Engineer: The target is a CMP deaminase from Bacillota: MGSYYRKSWDEYFMELAFTVAERATCPRRHVGAILVKDKKLMGTGYNGSPSGVADCYEQGCLIEHYNENGETKERCIRTIHAEVNLMLFTDRVDREGATVYLTDSPCYNCAKMLANSGIKEVVYERLYEKDHEKVGILFDEANISYRQYKRE

The starting design is an 82-residue minibinder: GVTAEEIQWAEENLQRSKEMLAEAKAELARYKGMLARGEGSPAEVRRQIRRNRARIFKNKENIIILKMYLRKWRARYAAEAQ

Where does it sit?

Analyst: Two binder helices cover a largely hydrophobic patch that includes target W9, F13, L16, V20 and L41, with charged target residues such as E22, R23 and D94 around it. The structures are models, and every effect on binding comes from a calculation on the interface rather than an experiment.

Engineer: With positions referring to the binder, what happens with E to D at position 61 and I to L at position 65?

Analyst: Binder E61 forms a salt bridge with target R23 and a hydrogen bond with Y46, while binder I65 rests on target V20, R23 and T44. Predicted affinity falls sharply, and no reliable binding mode emerges. Aspartate's shorter reach or leucine's different branching could be responsible.

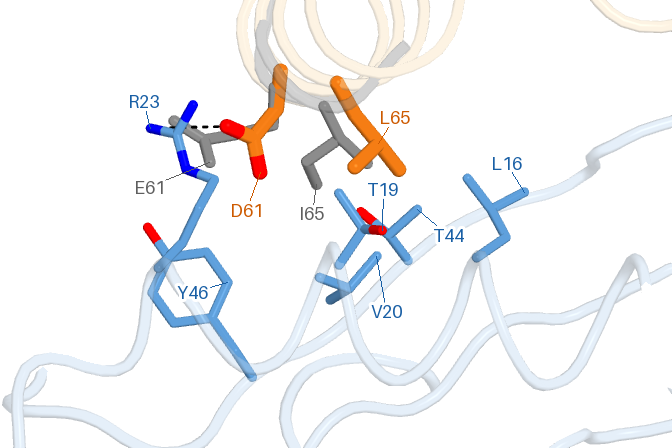
E to D at position 61 and I to L at position 65, old side chains gray and new ones orange, with target residues including V20, R23 and Y46 in blue. Throughout, dashed lines are the polar contacts of just the one model drawn; some don't hold up in repeat predictions, and the text doesn't count them.

Engineer: What about F to V at position 57 and I to Q at position 65?

Analyst: The phenylalanine lies against target F89, the isoleucine against V20, R23 and T44. There is a large fall in predicted affinity, with placement uncertain. Shrinking one hydrophobic side chain and making another polar probably undermines packing.

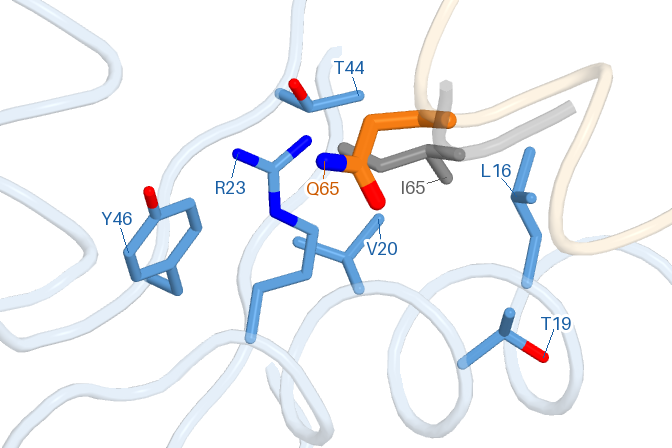
I to Q at position 65, near target V20, R23 and T44.

Engineer: And R to V at position 16 with I to Y at position 64?

Analyst: The arginine hydrogen-bonds to the target backbone at L41, and the isoleucine touches target R23. Predicted affinity falls steeply, leaving no dependable model of the complex. Valine's side chain cannot make that bond, and tyrosine may be too bulky.

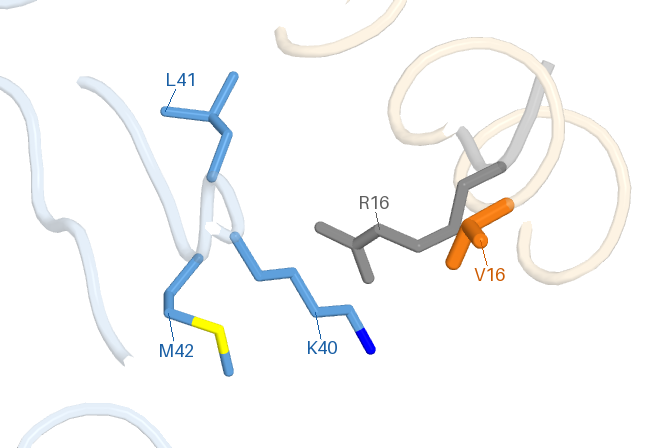
R to V at position 16, near target K40, L41 and M42.

Engineer: How do I to L at position 65 and Y to F at position 69 fare?

Analyst: The isoleucine contacts target V20, R23 and T44, the tyrosine E15, L16 and T19. Predicted affinity is about unchanged, so the start remains the running best. Leucine meets target L16, T19, V20 and T44, while phenylalanine keeps the ring's partners and adds Y12. Leucine's acceptability here casts suspicion on aspartate in the first mutant.

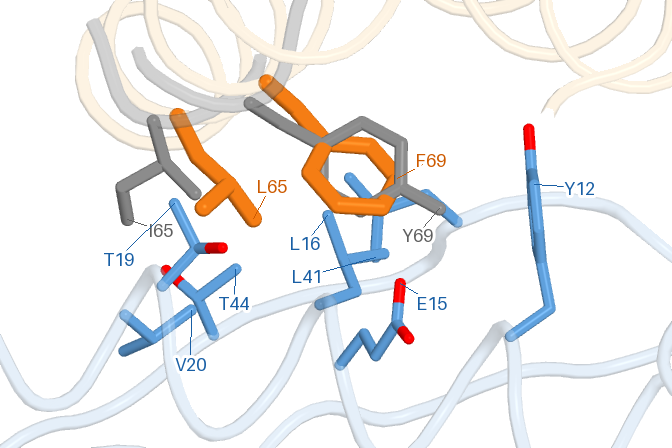
I to L at position 65 and Y to F at position 69, around target L16, T19 and V20.

Engineer: What of I to V at position 65 and L to Y at position 66?

Analyst: The isoleucine sits on target V20, R23 and T44, the leucine on L41. Predicted affinity falls heavily, and the binder cannot be placed reliably. Valine may underfill its space while tyrosine crowds its own.

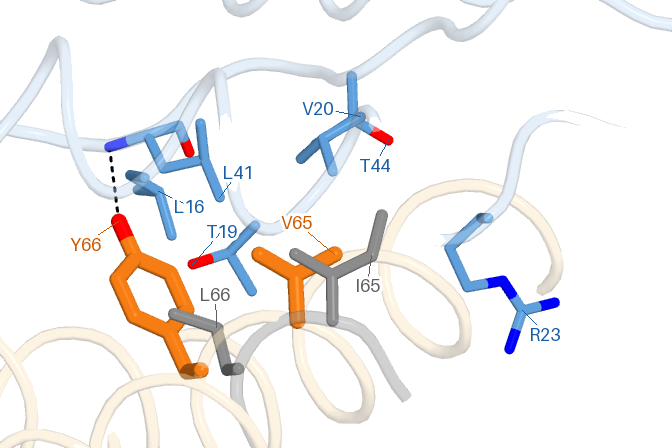
I to V at position 65 and L to Y at position 66, near target V20, L41 and T44.

Engineer: And K to R at position 72 with W to E at position 73?

Analyst: The lysine bonds to target T19 and pairs with E22, and the tryptophan leans on E15. Predicted affinity holds roughly steady. Arginine keeps the salt bridge, but glutamate puts like charge near target E15. Gains elsewhere, including binder R51 pairing with target D91, may compensate.

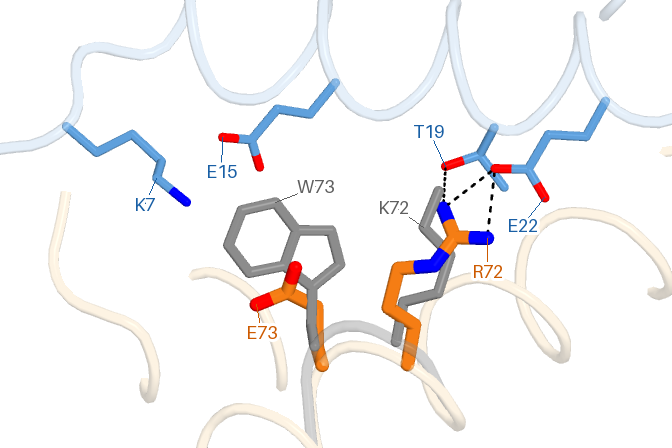
K to R at position 72 and W to E at position 73, near target E15 and E22.

Engineer: What comes of E to M at position 6 and N to W at position 62?

Analyst: The glutamate touches target Y12, while the asparagine touches L41 and hydrogen-bonds to T44. Predicted affinity rises, making this the running best. Methionine contacts target S8 and Y12, and tryptophan spans target L41 through T44, still bonding to T44. Extra nonpolar packing plausibly helps, though neither replacement is isolated.

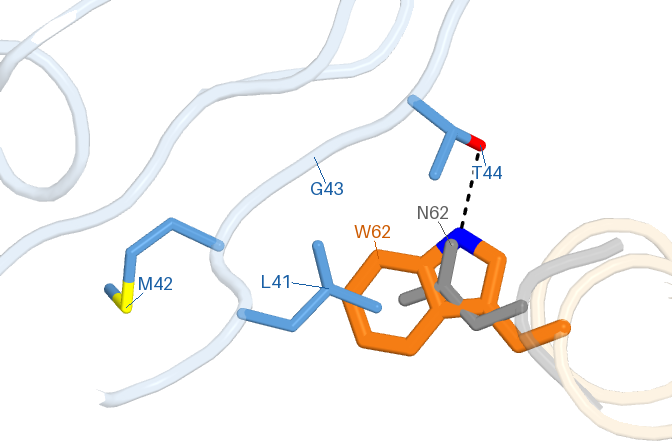
N to W at position 62, beside target L41 through T44.

Engineer: From there, what about K to R at position 58 and W to N at position 62?

Analyst: The lysine has no stable partner here, and the tryptophan covers target L41 through T44. Predicted affinity rises again, and the running best now differs from the start by binder M6 and R58. Arginine bonds to the backbone of target F89, touches T90 and pairs with D94, while asparagine touches L41. Arginine's multiple hydrogen-bond donors likely suit this edge, and tryptophan appears dispensable.

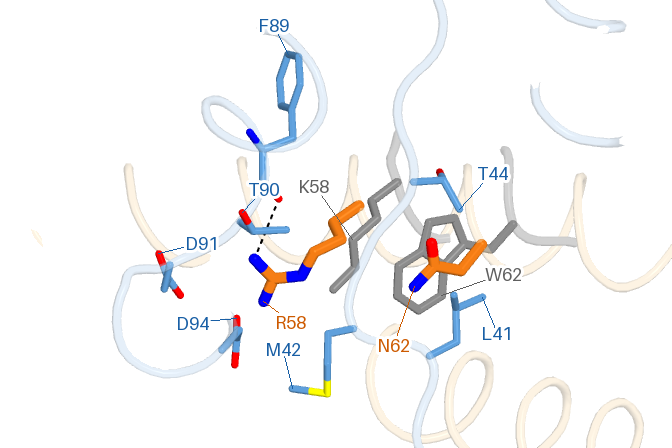
K to R at position 58 and W to N at position 62, with target L41, F89 and D94.

Engineer: And F to W at position 57 with L to T at position 66?

Analyst: The old residues rest on target F89 and L41, respectively. Predicted affinity falls a long way, without a trustworthy bound arrangement. Tryptophan could be too large, or threonine too small and polar.

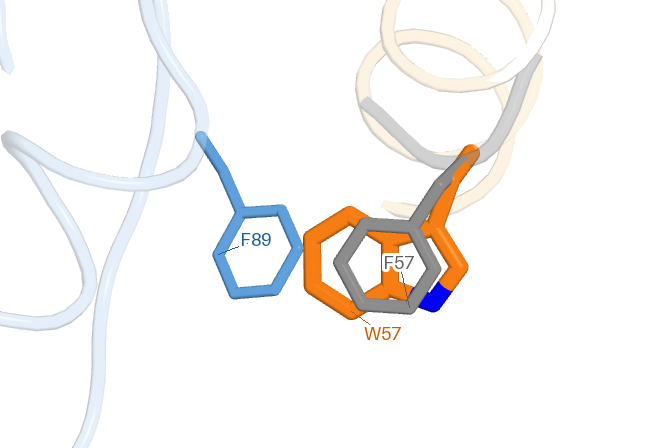
F to W at position 57, beside target F89.

Engineer: How about E to Y at position 61 and Y to Q at position 69?

Analyst: The glutamate engages target R23 and Y46. The old tyrosine touches target E15, L16 and T19 and bonds to Y12's backbone. Predicted affinity hardly moves, so neither replacement is kept. Binder Y61 lies against target Y46, and glutamine touches target L16 and bonds to T19. New contacts may offset the lost salt bridge.

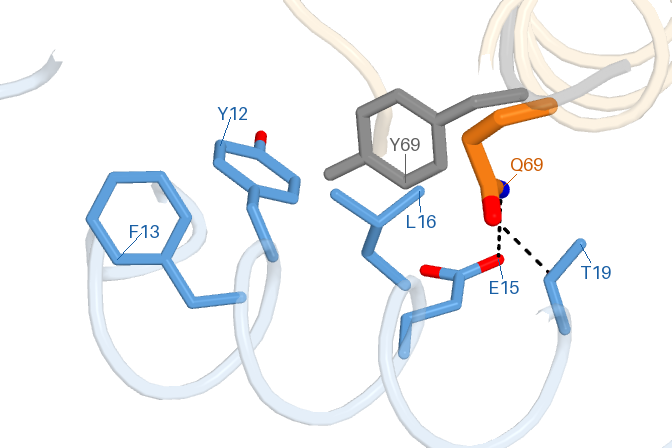
Y to Q at position 69, near target Y12, L16 and T19.

Engineer: What happens with F to Y at position 57 and K to I at position 72?

Analyst: The phenylalanine meets target F89, and the lysine pairs with E22. Predicted affinity falls. Tyrosine still reaches target F89, but isoleucine only grazes T19, and binder E61 loses its bond to target Y46. The missing charge pair is a plausible cause, though tyrosine may contribute.

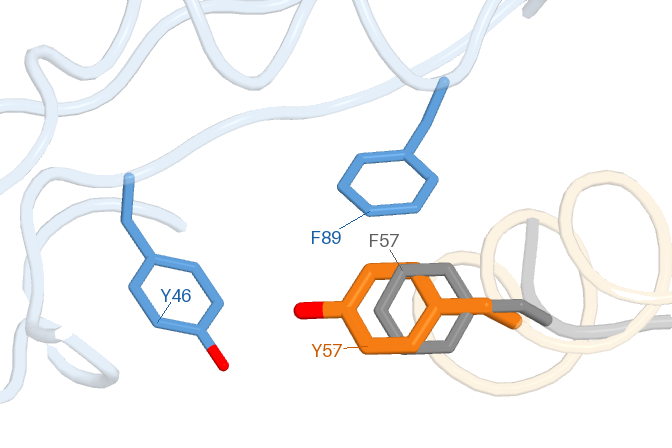
F to Y at position 57, near target Y46 and F89.

Engineer: And N to V at position 13 with M to N at position 68?

Analyst: The old asparagine bonds to target L41's backbone, and the methionine covers T19 and R23. This mutant's predicted affinity falls. Valine touches target L41, and the new asparagine touches T19 and bonds to E22. Binder R16 also loses its backbone bond, and binder R58 its salt bridge. Leaving the target strand without both hydrogen bonds probably contributes.

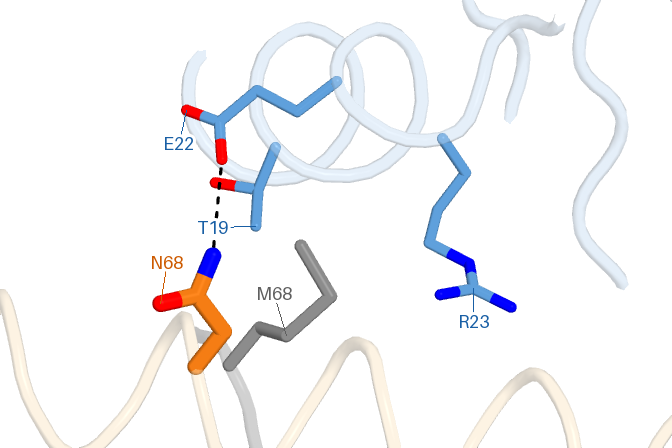
M to N at position 68, near target T19, E22 and R23.

Engineer: What of F to M at position 57 and L to Y at position 66?

Analyst: The original partners are target F89 and L41, respectively. The fall in predicted affinity is large. Methionine merely brushes target S51, while tyrosine stays on L41. Binder N13 and R58 lose polar contacts, suggesting that the missing ring or the added bulk shifts the binder.

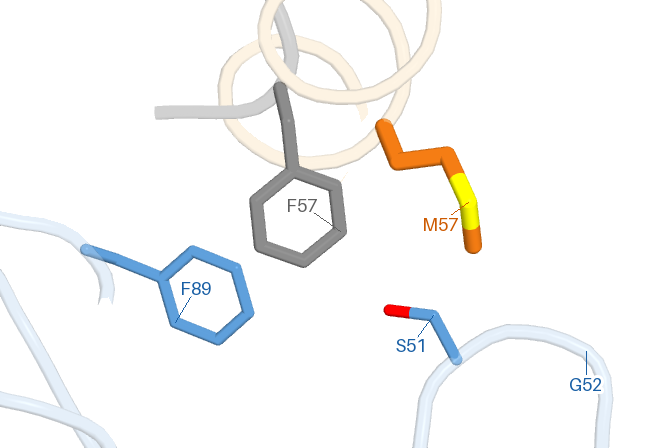
F to M at position 57, with target S51, G52 and F89.

Engineer: How does F to Y at position 57 fare with I to F at position 65?

Analyst: The old ring touches target F89, the isoleucine V20, R23 and T44. Predicted affinity falls. Those contacts persist, and binder F65 adds target T19 and Y46, but binder E61 loses its bond to Y46. The larger side chain may crowd the site, although binder Y57 is now common to two mutants with lower predicted affinity.

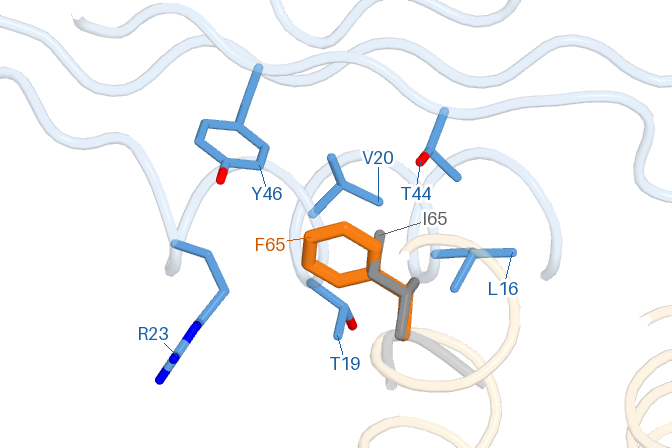
I to F at position 65, among target V20, R23, T44 and Y46.

Engineer: And M to I at position 6 with W to D at position 73?

Analyst: The methionine lies on target Y12, the tryptophan on E15. A fall in predicted affinity follows. Isoleucine touches target W9 and Y12, aspartate finds no lasting partner, and binder E61 and Y69 lose hydrogen bonds. Since glutamate at position 73 is tolerated in another mutant, negative charge alone seems an insufficient explanation.

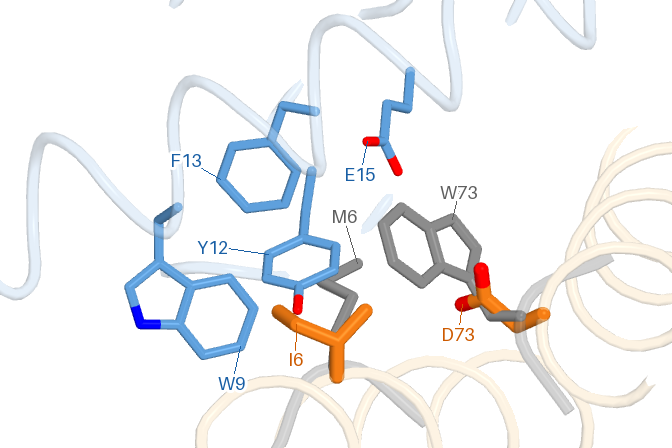
M to I at position 6 and W to D at position 73, near target W9, Y12 and E15.

Engineer: What about M to E at position 6 and L to E at position 66?

Analyst: The methionine contacts target Y12, the leucine L41. Predicted affinity falls drastically, and the binding geometry is unresolved. The start accommodates glutamate at position 6, so charge against hydrophobic target L41 is the likelier main problem.

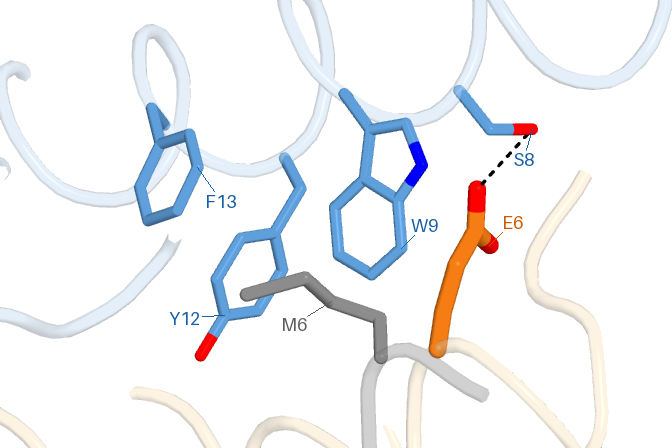
M to E at position 6, near target S8, W9 and Y12.

Engineer: And K to R at position 72 with W to M at position 73?

Analyst: The lysine pairs with target E22, and the tryptophan touches E15. Predicted affinity stays about level, and the running best stands. Arginine preserves the salt bridge, and methionine touches target Y12 and E15. Both seem adequate substitutes, with gains and losses elsewhere perhaps cancelling.

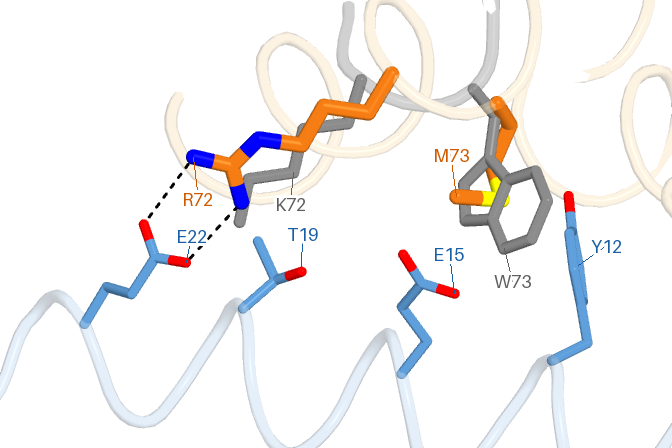
K to R at position 72 and W to M at position 73, near target Y12, E15 and E22.

Engineer: What comes of E to F at position 5 and F to H at position 57?

Analyst: The glutamate rests on target W9, the old phenylalanine on F89. Predicted affinity rises sharply, giving a new running best. Both positions keep their partners, so the contacts alone do not explain the gain. An aromatic ring may suit target W9 better than a carboxylate, but histidine's share cannot be separated.

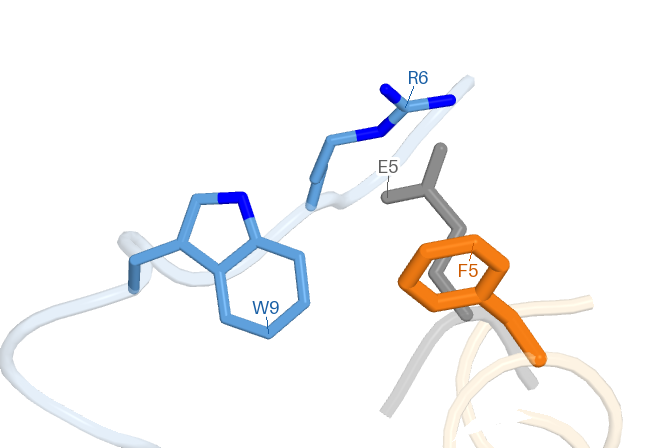
E to F at position 5, near target R6 and W9.

Engineer: Which design is best overall?

Analyst: The one carrying binder F5, M6, H57 and R58, with predicted affinity far above the start: GVTAFMIQWAEENLQRSKEMLAEAKAELARYKGMLARGEGSPAEVRRQIRRNRARIHRNKENIIILKMYLRKWRARYAAEAQ

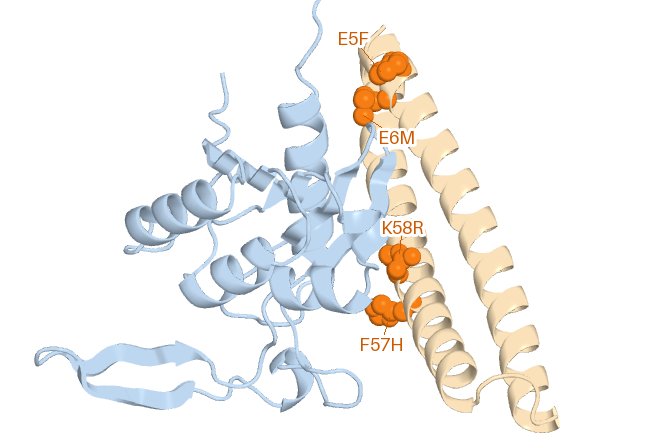
The final complex, target pale blue and binder pale orange, with side chains that differ from the start as orange spheres.

Engineer: What does this target want from a binder?

Analyst: The predictions favor nonpolar side chains at positions 5, 6 and 9 against target W9, Y12, F13 and L16, and hydrogen-bond donors at 13 and 16 for target L41's backbone. Centrally, they favor isoleucine or leucine at 65 and leucine at 66. At the edges, they favor histidine or phenylalanine at 57 against target F89, arginine at 58 near target D91 and D94, and positive charge at 72 facing target E22. Positions 69 and 73 allow some variety.

Because replacements come in pairs, individual preferences remain inferences. Still, the predictions argue against aspartate at 61, valine at 13 or 16, losing the ring at 57, and smaller, polar or aromatic side chains at 65 and 66.